# A nanobody against a phage DUF5675 protein

The target, a DUF5675 domain-containing protein from an uncultured Caudovirales phage (possibly a single domain of it): MMIEMIRDMSLSYCTLGRIIINGKTFFTIERPWIPDAQAIGGRKGVSCIPLGEYRLDRHNGEAFQKVWALVNPSLGVYHLPQDVPTLQKPFARTACLIHPANFAHELRGCIAPGKNRAQDGAKQWMVSRSRDAVNEIRTLIGSALDVRITITDFQQRKTNELRIP

The starting nanobody (VHH): DVQLQASGGGSVQAGGSLRLSCVASQNIDDFYFMGWYRQVPGSQRERVALIFPYLPIYAGSVEGRFTISRDNAKNSIYLQMNNLKPEDSAVYYCRAKGDDGYWGQGTQVTVSS

Computed backbone of the complex, before any changes:
């Protein structure tokens, strides 16, 4: 199963996008892309993960159960800390999940899907009905094995002056 | 090497409130998450609330009554417990998870009918 994720808007405080599964669209919010010369996966704790193709591993952790981790070691993104080679531990990204959330500041590299995209009272971009979105994604993935996701960047035709920080 | 010092437990009548505090010996931004678990004698510890790292997650039995929060300047997390019920009586443990996991000593909460 191949899932498509498209980042369509980059702001100083967040990255907006969408996940497309079986013709259904779910909005996404992430941290902005913050590069780090020593970390191909982006600056730990503050960046979204790189563009590219990832394996989806099923994740049942202490914080979240029945969700998915994005994994591509060649992009510096691992499932669990014990999967990271010792010399890469300061730079690697781990537990980059698809899980419920509303705002980019609630995330450190995870992806929050939502049924809707909106702005709050302070005009901060958010996704809403995130638990519903995760539940529907879970239904659409079902029992599939070998699930992959491709993250691409839609060209920012109307926001070309914005740069990923 | 990480110490978590929990406090704020005590006895209260049903419908009352308590506020738990947990102070970490290091910057709490170093953890993937922190939170509170509780345990009654003869049972396993159960999750009450986590903050990951700014997203609160609650057990269904406490949602709407309990609020977890963090204060980075004080290296602390808090659990505001409102509308307490006798079934909330337990030892409450602070939890922090980075590459390794850490537990606090626990603080007793007792809710009388």

The site was mostly loop, comprising target E62 to Q65, A95, L97, H99 to A101, L107, R108 and C110, with P81, K89, E106 and R131 in helices. Both chains are numbered sequentially, without an antibody numbering scheme. All structures and effects on binding described here came from computational prediction, not from experiment. Each trial was built on and compared with the reference, the best design up to that point.

## CDR1 and CDR2 at target A63, F64 and R108

Trial 1 changed the binder by L to V at position 50 and L to M at position 55. A large impairment of binding was predicted. In CDR2, L50 had packed on target A63, and L55 on target F64, A101 and E106. The variant could not be docked reliably, so the harm done by the shorter valine could not be separated from that of the flexible methionine. The starting design remained the reference.

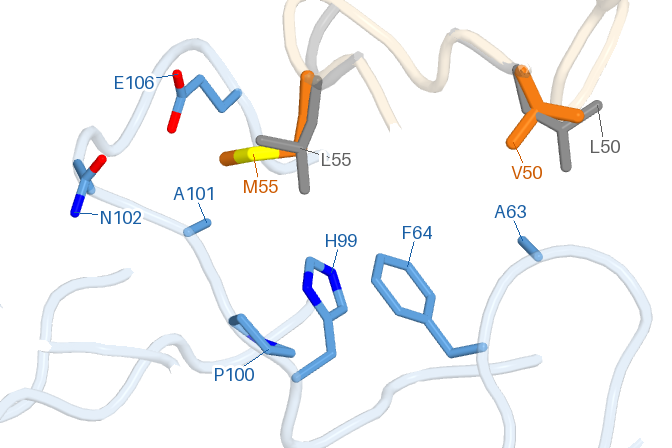
L to V at position 50 and L to M at position 55, laid onto the earlier pose near target A63, F64, A101 and E106, with old side chains gray, new ones orange and target residues blue. These views use one predicted model apiece and draw its polar contacts as dashes; only those that persist from model to model count as bonds in the text.

In trial 2, with Y to E at position 32 and F to Y at position 52, predicted recognition of the target improved over the reference. In CDR1, Y32 had rested on target P81, whereas E32 only grazed target A95. In CDR2, Y52 kept the phenylalanine's packing on target A63 and F64 while adding a hydroxyl. These contacts did not explain the gain, and neither replacement was tested alone. Both were carried forward.

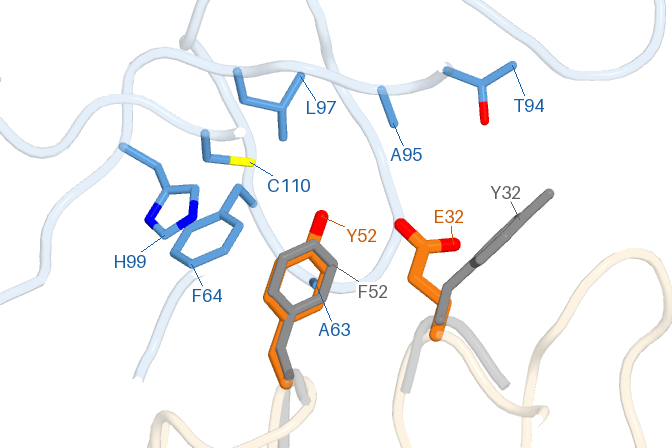
Y to E at position 32 and F to Y at position 52, with target A63, F64, A95 and H99.

Trial 3 applied D to E at position 29, yielding a binder predicted to be about equivalent to the reference. The backbone of D29, in CDR1, had hydrogen-bonded to target R108, while the longer E29 made only faint contact with it. That particular bond therefore seemed dispensable. D29 was retained.

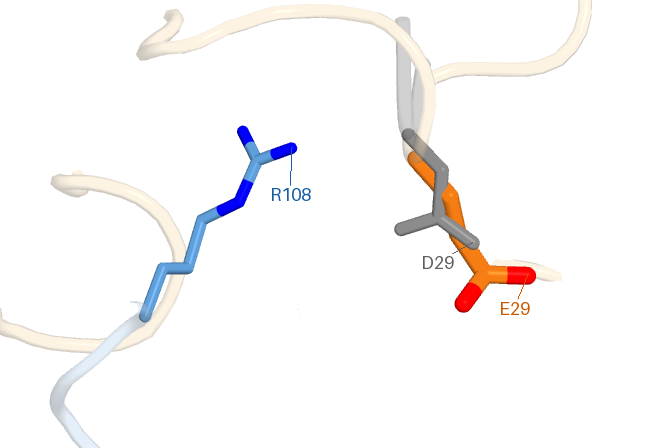
D to E at position 29, beside target R108.

For trial 4, Y to N at position 52 and P to A at position 53, the computed strength of binding shrank sharply. Y52 had covered target A63 and F64, and P53 had lain against target R108. No dependable pose emerged for the variant. Asparagine offers little nonpolar surface and alanine lacks proline's backbone constraint, so either could have unsettled CDR2. Neither was kept.

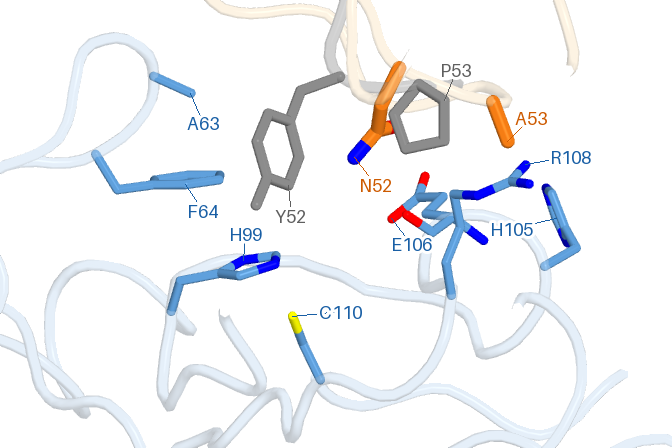
Y to N at position 52 and P to A at position 53, with target A63, F64, H99 and R108.

The binder of trial 5, with L to Y at position 55, was a stronger predicted hit than the reference. Tyrosine preserved the leucine's contacts with target F64, A101 and E106 and reached target P100 as well. Its neighbour in the binder, Y54, also came to pack on target E106. A broad aromatic ring probably covered this largely nonpolar patch more fully than leucine had. This variant became the reference.

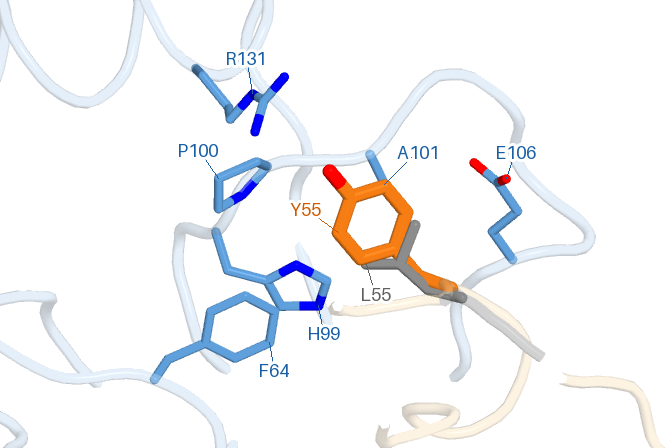
L to Y at position 55, with target F64, P100, A101, E106 and R131.

In trial 6, P to Y at position 56 and I to L at position 57 appeared to leave predicted affinity far lower. P56 had only brushed target E106, while I57 had packed on target A63 and F64. The variant's placement was too uncertain to read new contacts. Losing the proline may have altered the shape of CDR2, or leucine's different branching may have fitted poorly. Both were dropped.

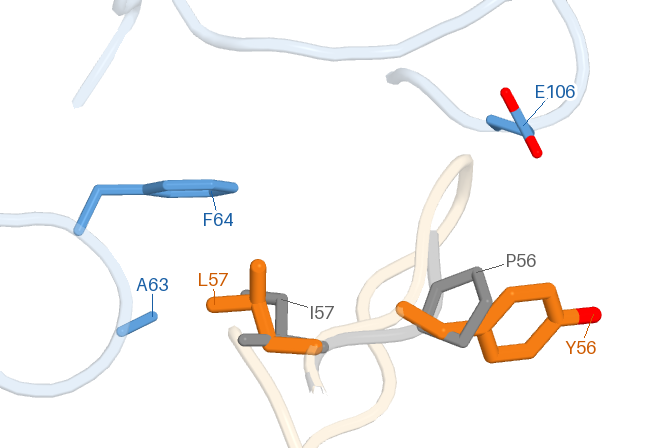
P to Y at position 56 and I to L at position 57, laid onto the earlier pose near target A63, F64 and E106.

Trial 7 changed the binder by E to D at position 32, with no appreciable net effect on modelled binding. E32 had been in marginal contact with target A95 and R108, and the shorter D32 grazed only R108. Elsewhere, binder Y37 gained packing on target E62. The length of an acid so lightly engaged seemed to matter little, and E32 stayed.

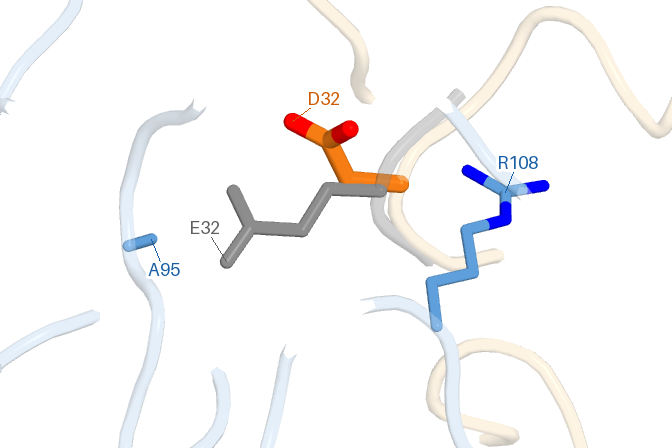
E to D at position 32, with target A95 and R108.

## CDR2 and its neighbours between target A63 and E106

In the trial 8 variant, Y to R at position 55, predicted recognition was poorer than in the reference. Arginine still packed on target P100, A101 and E106. It added a salt bridge with E106 and hydrogen bonds to target N102 and the backbone of P100. However, it lost the contact with target F64 and brought a positive charge close to target R131. Those costs plausibly outweighed the new polar bonds, which must also compete with water. Y55 was retained.

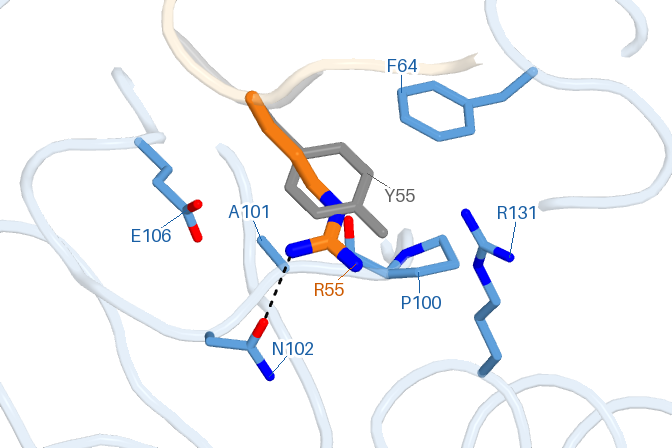
Y to R at position 55, with target F64, P100, N102, E106 and R131.

Trial 9 applied F to N at position 33 and L to W at position 50, yielding a much looser binder in the prediction. F33, in CDR1, had packed on target E62 and A63, with L50 also against A63. The variant found no convincing binding mode. Removing one ring may have left a gap, and adding a larger one may have caused crowding, but the effects were not separated. The reference stood.

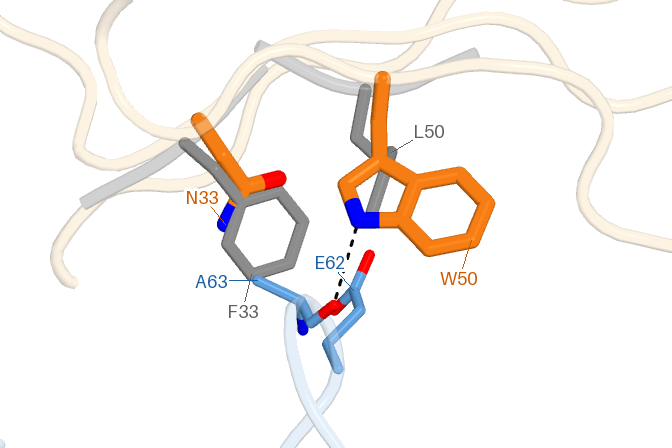
F to N at position 33 and L to W at position 50, with target E62 and A63.

For trial 10, Y to I at position 54, the expected strength of binding fell. Y54 had packed on target E106, and I54 packed on both E106 and target H105, so the contacts did not account for the decline. One possibility was that isoleucine, which branches next to the backbone, restricted this turn of CDR2. It was not adopted.

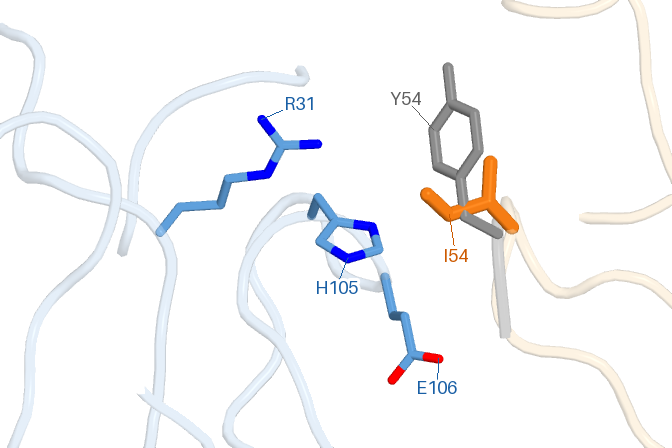
Y to I at position 54, with target R31, H105 and E106.

The binder of trial 11, with I to Y at position 28 and Y to R at position 52, was a far weaker predicted hit than the reference. I28, in CDR1, had made no consistent contact with the target, whereas Y52 by then packed on target A63, F64 and H99. No trustworthy complex was obtained. A charged, flexible side chain in place of that ring was the more obvious suspect, although position 28 could have affected the shape of CDR1. Both were discarded.

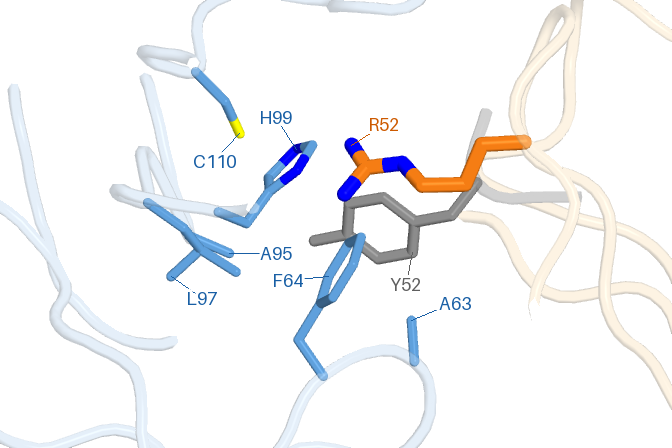
Y to R at position 52, with target A63, F64, L97 and H99.

In trial 12, L to Y at position 50 seemed to leave computed affinity much lower. Tyrosine packed on target A63, as leucine had, and added a hydrogen bond to its backbone. But the pose shifted: framework R47 of the binder lost its own bond to that backbone, and binder I57 lost its packing on A63. The ring was probably too bulky for the space, gaining a bond at its neighbours' expense. L50 stayed.

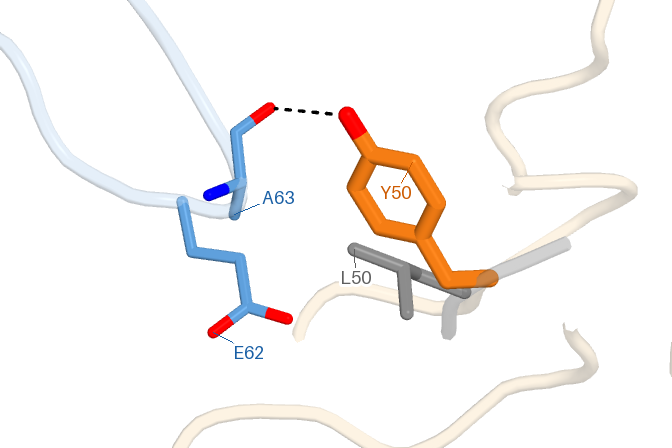
L to Y at position 50, with target E62 and A63.

## CDR3 and the surrounding loops

Trial 13 changed the binder by R to K at position 95, and impaired binding was predicted. R95, at the base of CDR3, had formed a salt bridge with target E62. Lysine kept the bridge and also packed on E62, so no lost contact explained the result. Arginine's flat guanidinium group can engage both oxygens of a carboxylate and may have held it in better geometry. R95 was retained.

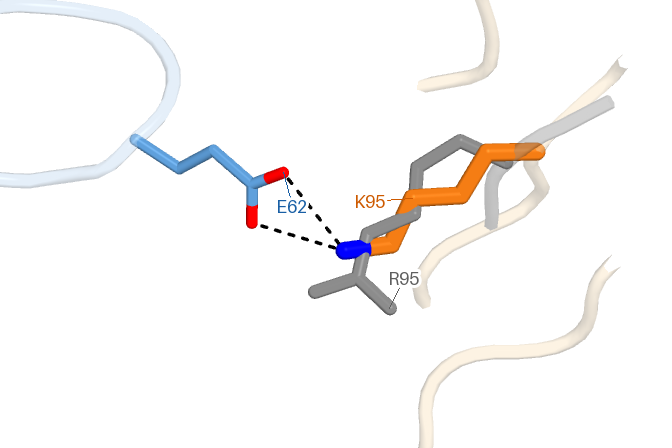
R to K at position 95, beside target E62.

In the trial 14 variant, Y to V at position 55 and R to G at position 95, modelled recognition was far poorer than in the reference. The replacements removed the ring lying on target F64, P100, A101 and E106 together with the charge paired with target E62. The variant could not be placed with confidence. Weakening two separate anchors was a likely cause, though their shares were unknown. Neither replacement was kept.

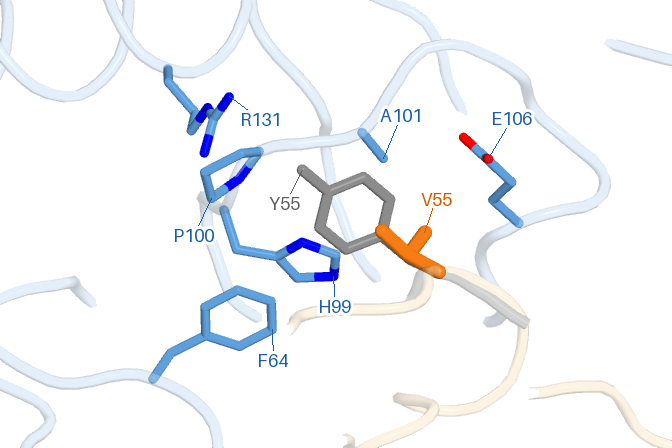
Y to V at position 55, laid onto the earlier pose near target F64, P100, A101 and E106.

Trial 15 applied F to N at position 31 and I to L at position 57, yielding a binder predicted to be much looser. The backbone of F31, in CDR1, had hydrogen-bonded to target R108, and I57 had sat on target A63 and F64. The variant's pose was unresolved. Leucine at 57 had also featured in trial 6, which cast suspicion on it, but it was never tried alone and the F31 ring might have supported CDR1. The reference was unchanged.

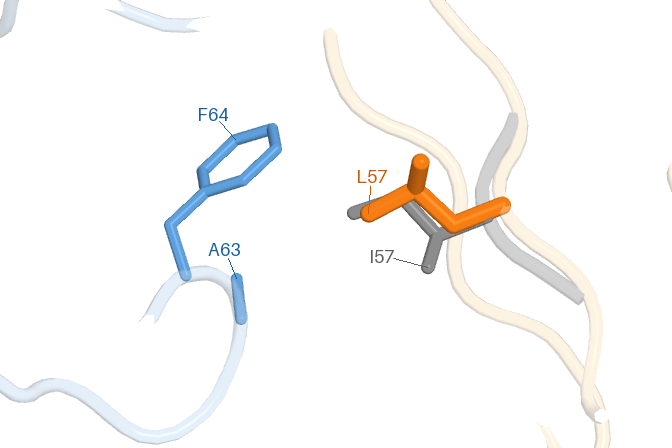
I to L at position 57, laid onto the earlier pose near target A63 and F64.

For trial 16, Y to G at position 54 and D to E at position 99, the predicted strength of binding grew. Where Y54 had packed on target E106, G54 made a backbone-to-backbone hydrogen bond with it, and binder P53 gained packing on target E106 and L107. In CDR3, D99 had scarcely reached target P81, but E99 packed on it and formed a salt bridge with target K89. Glycine may have let CDR2 settle closer, while glutamate's extra methylene may have supplied the reach to K89. Neither could be credited alone, and both entered the reference.

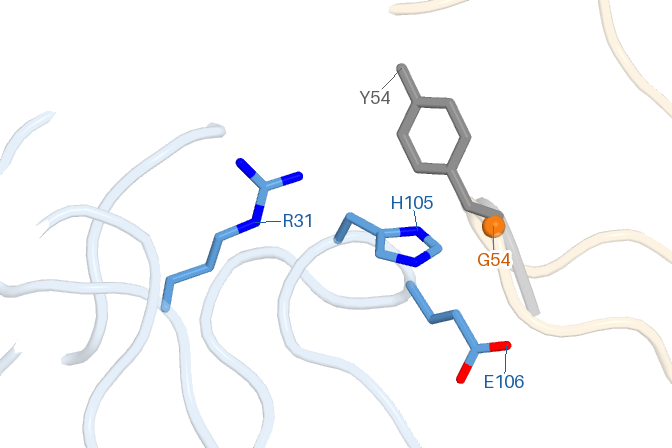
Y to G at position 54, with target R31, H105 and E106.

The binder of trial 17, with Y to W at position 52 and R to N at position 95, was a much weaker predicted hit than the reference. Y52 had fitted against target A63, F64 and H99, and R95 had paired with target E62. No credible pose was found. Tryptophan may have been too large, and neutral asparagine could not have maintained a salt bridge. Neither was carried forward.

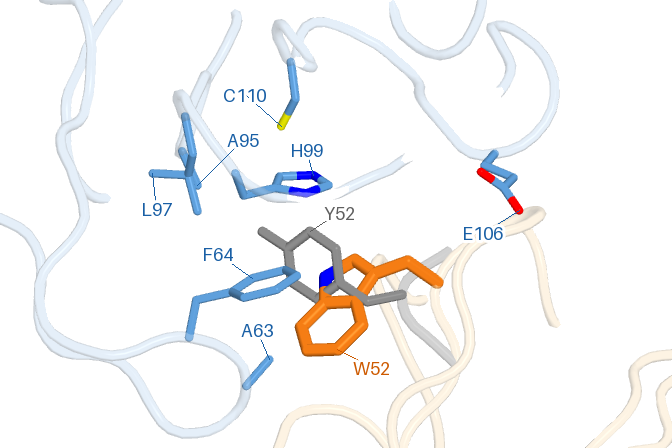
Y to W at position 52, laid onto the earlier pose near target A63, F64, L97 and H99.

## The whole interface

The best design overall came from trial 16: DVQLQASGGGSVQAGGSLRLSCVASQNIDDFEFMGWYRQVPGSQRERVALIYPGYPIYAGSVEGRFTISRDNAKNSIYLQMNNLKPEDSAVYYCRAKGEDGYWGQGTQVTVSS

It carried Y to E at position 32, F to Y at position 52, Y to G at position 54, L to Y at position 55 and D to E at position 99. Its predicted binding was far better than that of the starting design, although the interface was modelled with only moderate confidence. In this complex, target R131 also made a hydrogen bond with binder Y55 and a salt bridge with framework E63 of the binder.

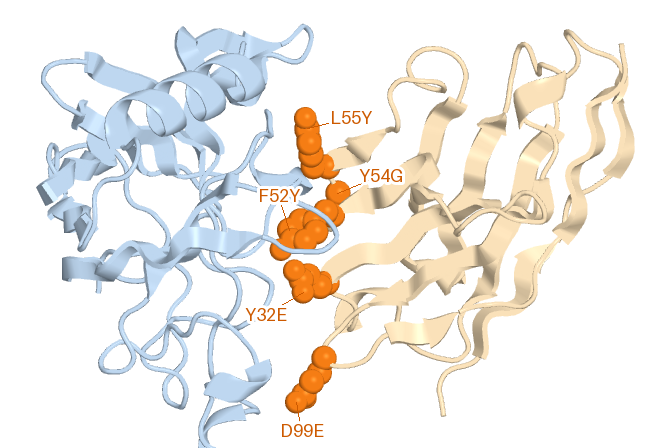
The final complex, with the target pale blue, the binder pale orange and side chains that differ from the start shown as orange spheres.

The predictions favored a closely fitted nonpolar cover over target A63 and F64, supplied by binder F33, L50, Y52, Y55 and I57. The clearest evidence was for tyrosine at 55, which outperformed both leucine and arginine, and for leucine over tyrosine at 50. Around that cover, they favored arginine at 95 facing target E62, with binder Y37 and R47 hydrogen-bonding to the same target loop. Glycine at 54, near target E106, and glutamate at 99, reaching target K89, were favored as a pair. Binder positions 29 and 32 tolerated either acid.

The predictions argued against an aromatic ring at 50, isoleucine at 54, a positive charge at 55 near target R131, and lysine at 95. Leucine at 57, asparagine at 31 or 33, asparagine, arginine or tryptophan at 52, and removal of either CDR2 proline also fared badly, though only in combination with other replacements. At this site, an added hydrogen bond or salt bridge did not improve predicted binding when it came at the cost of packing on target A63 or F64.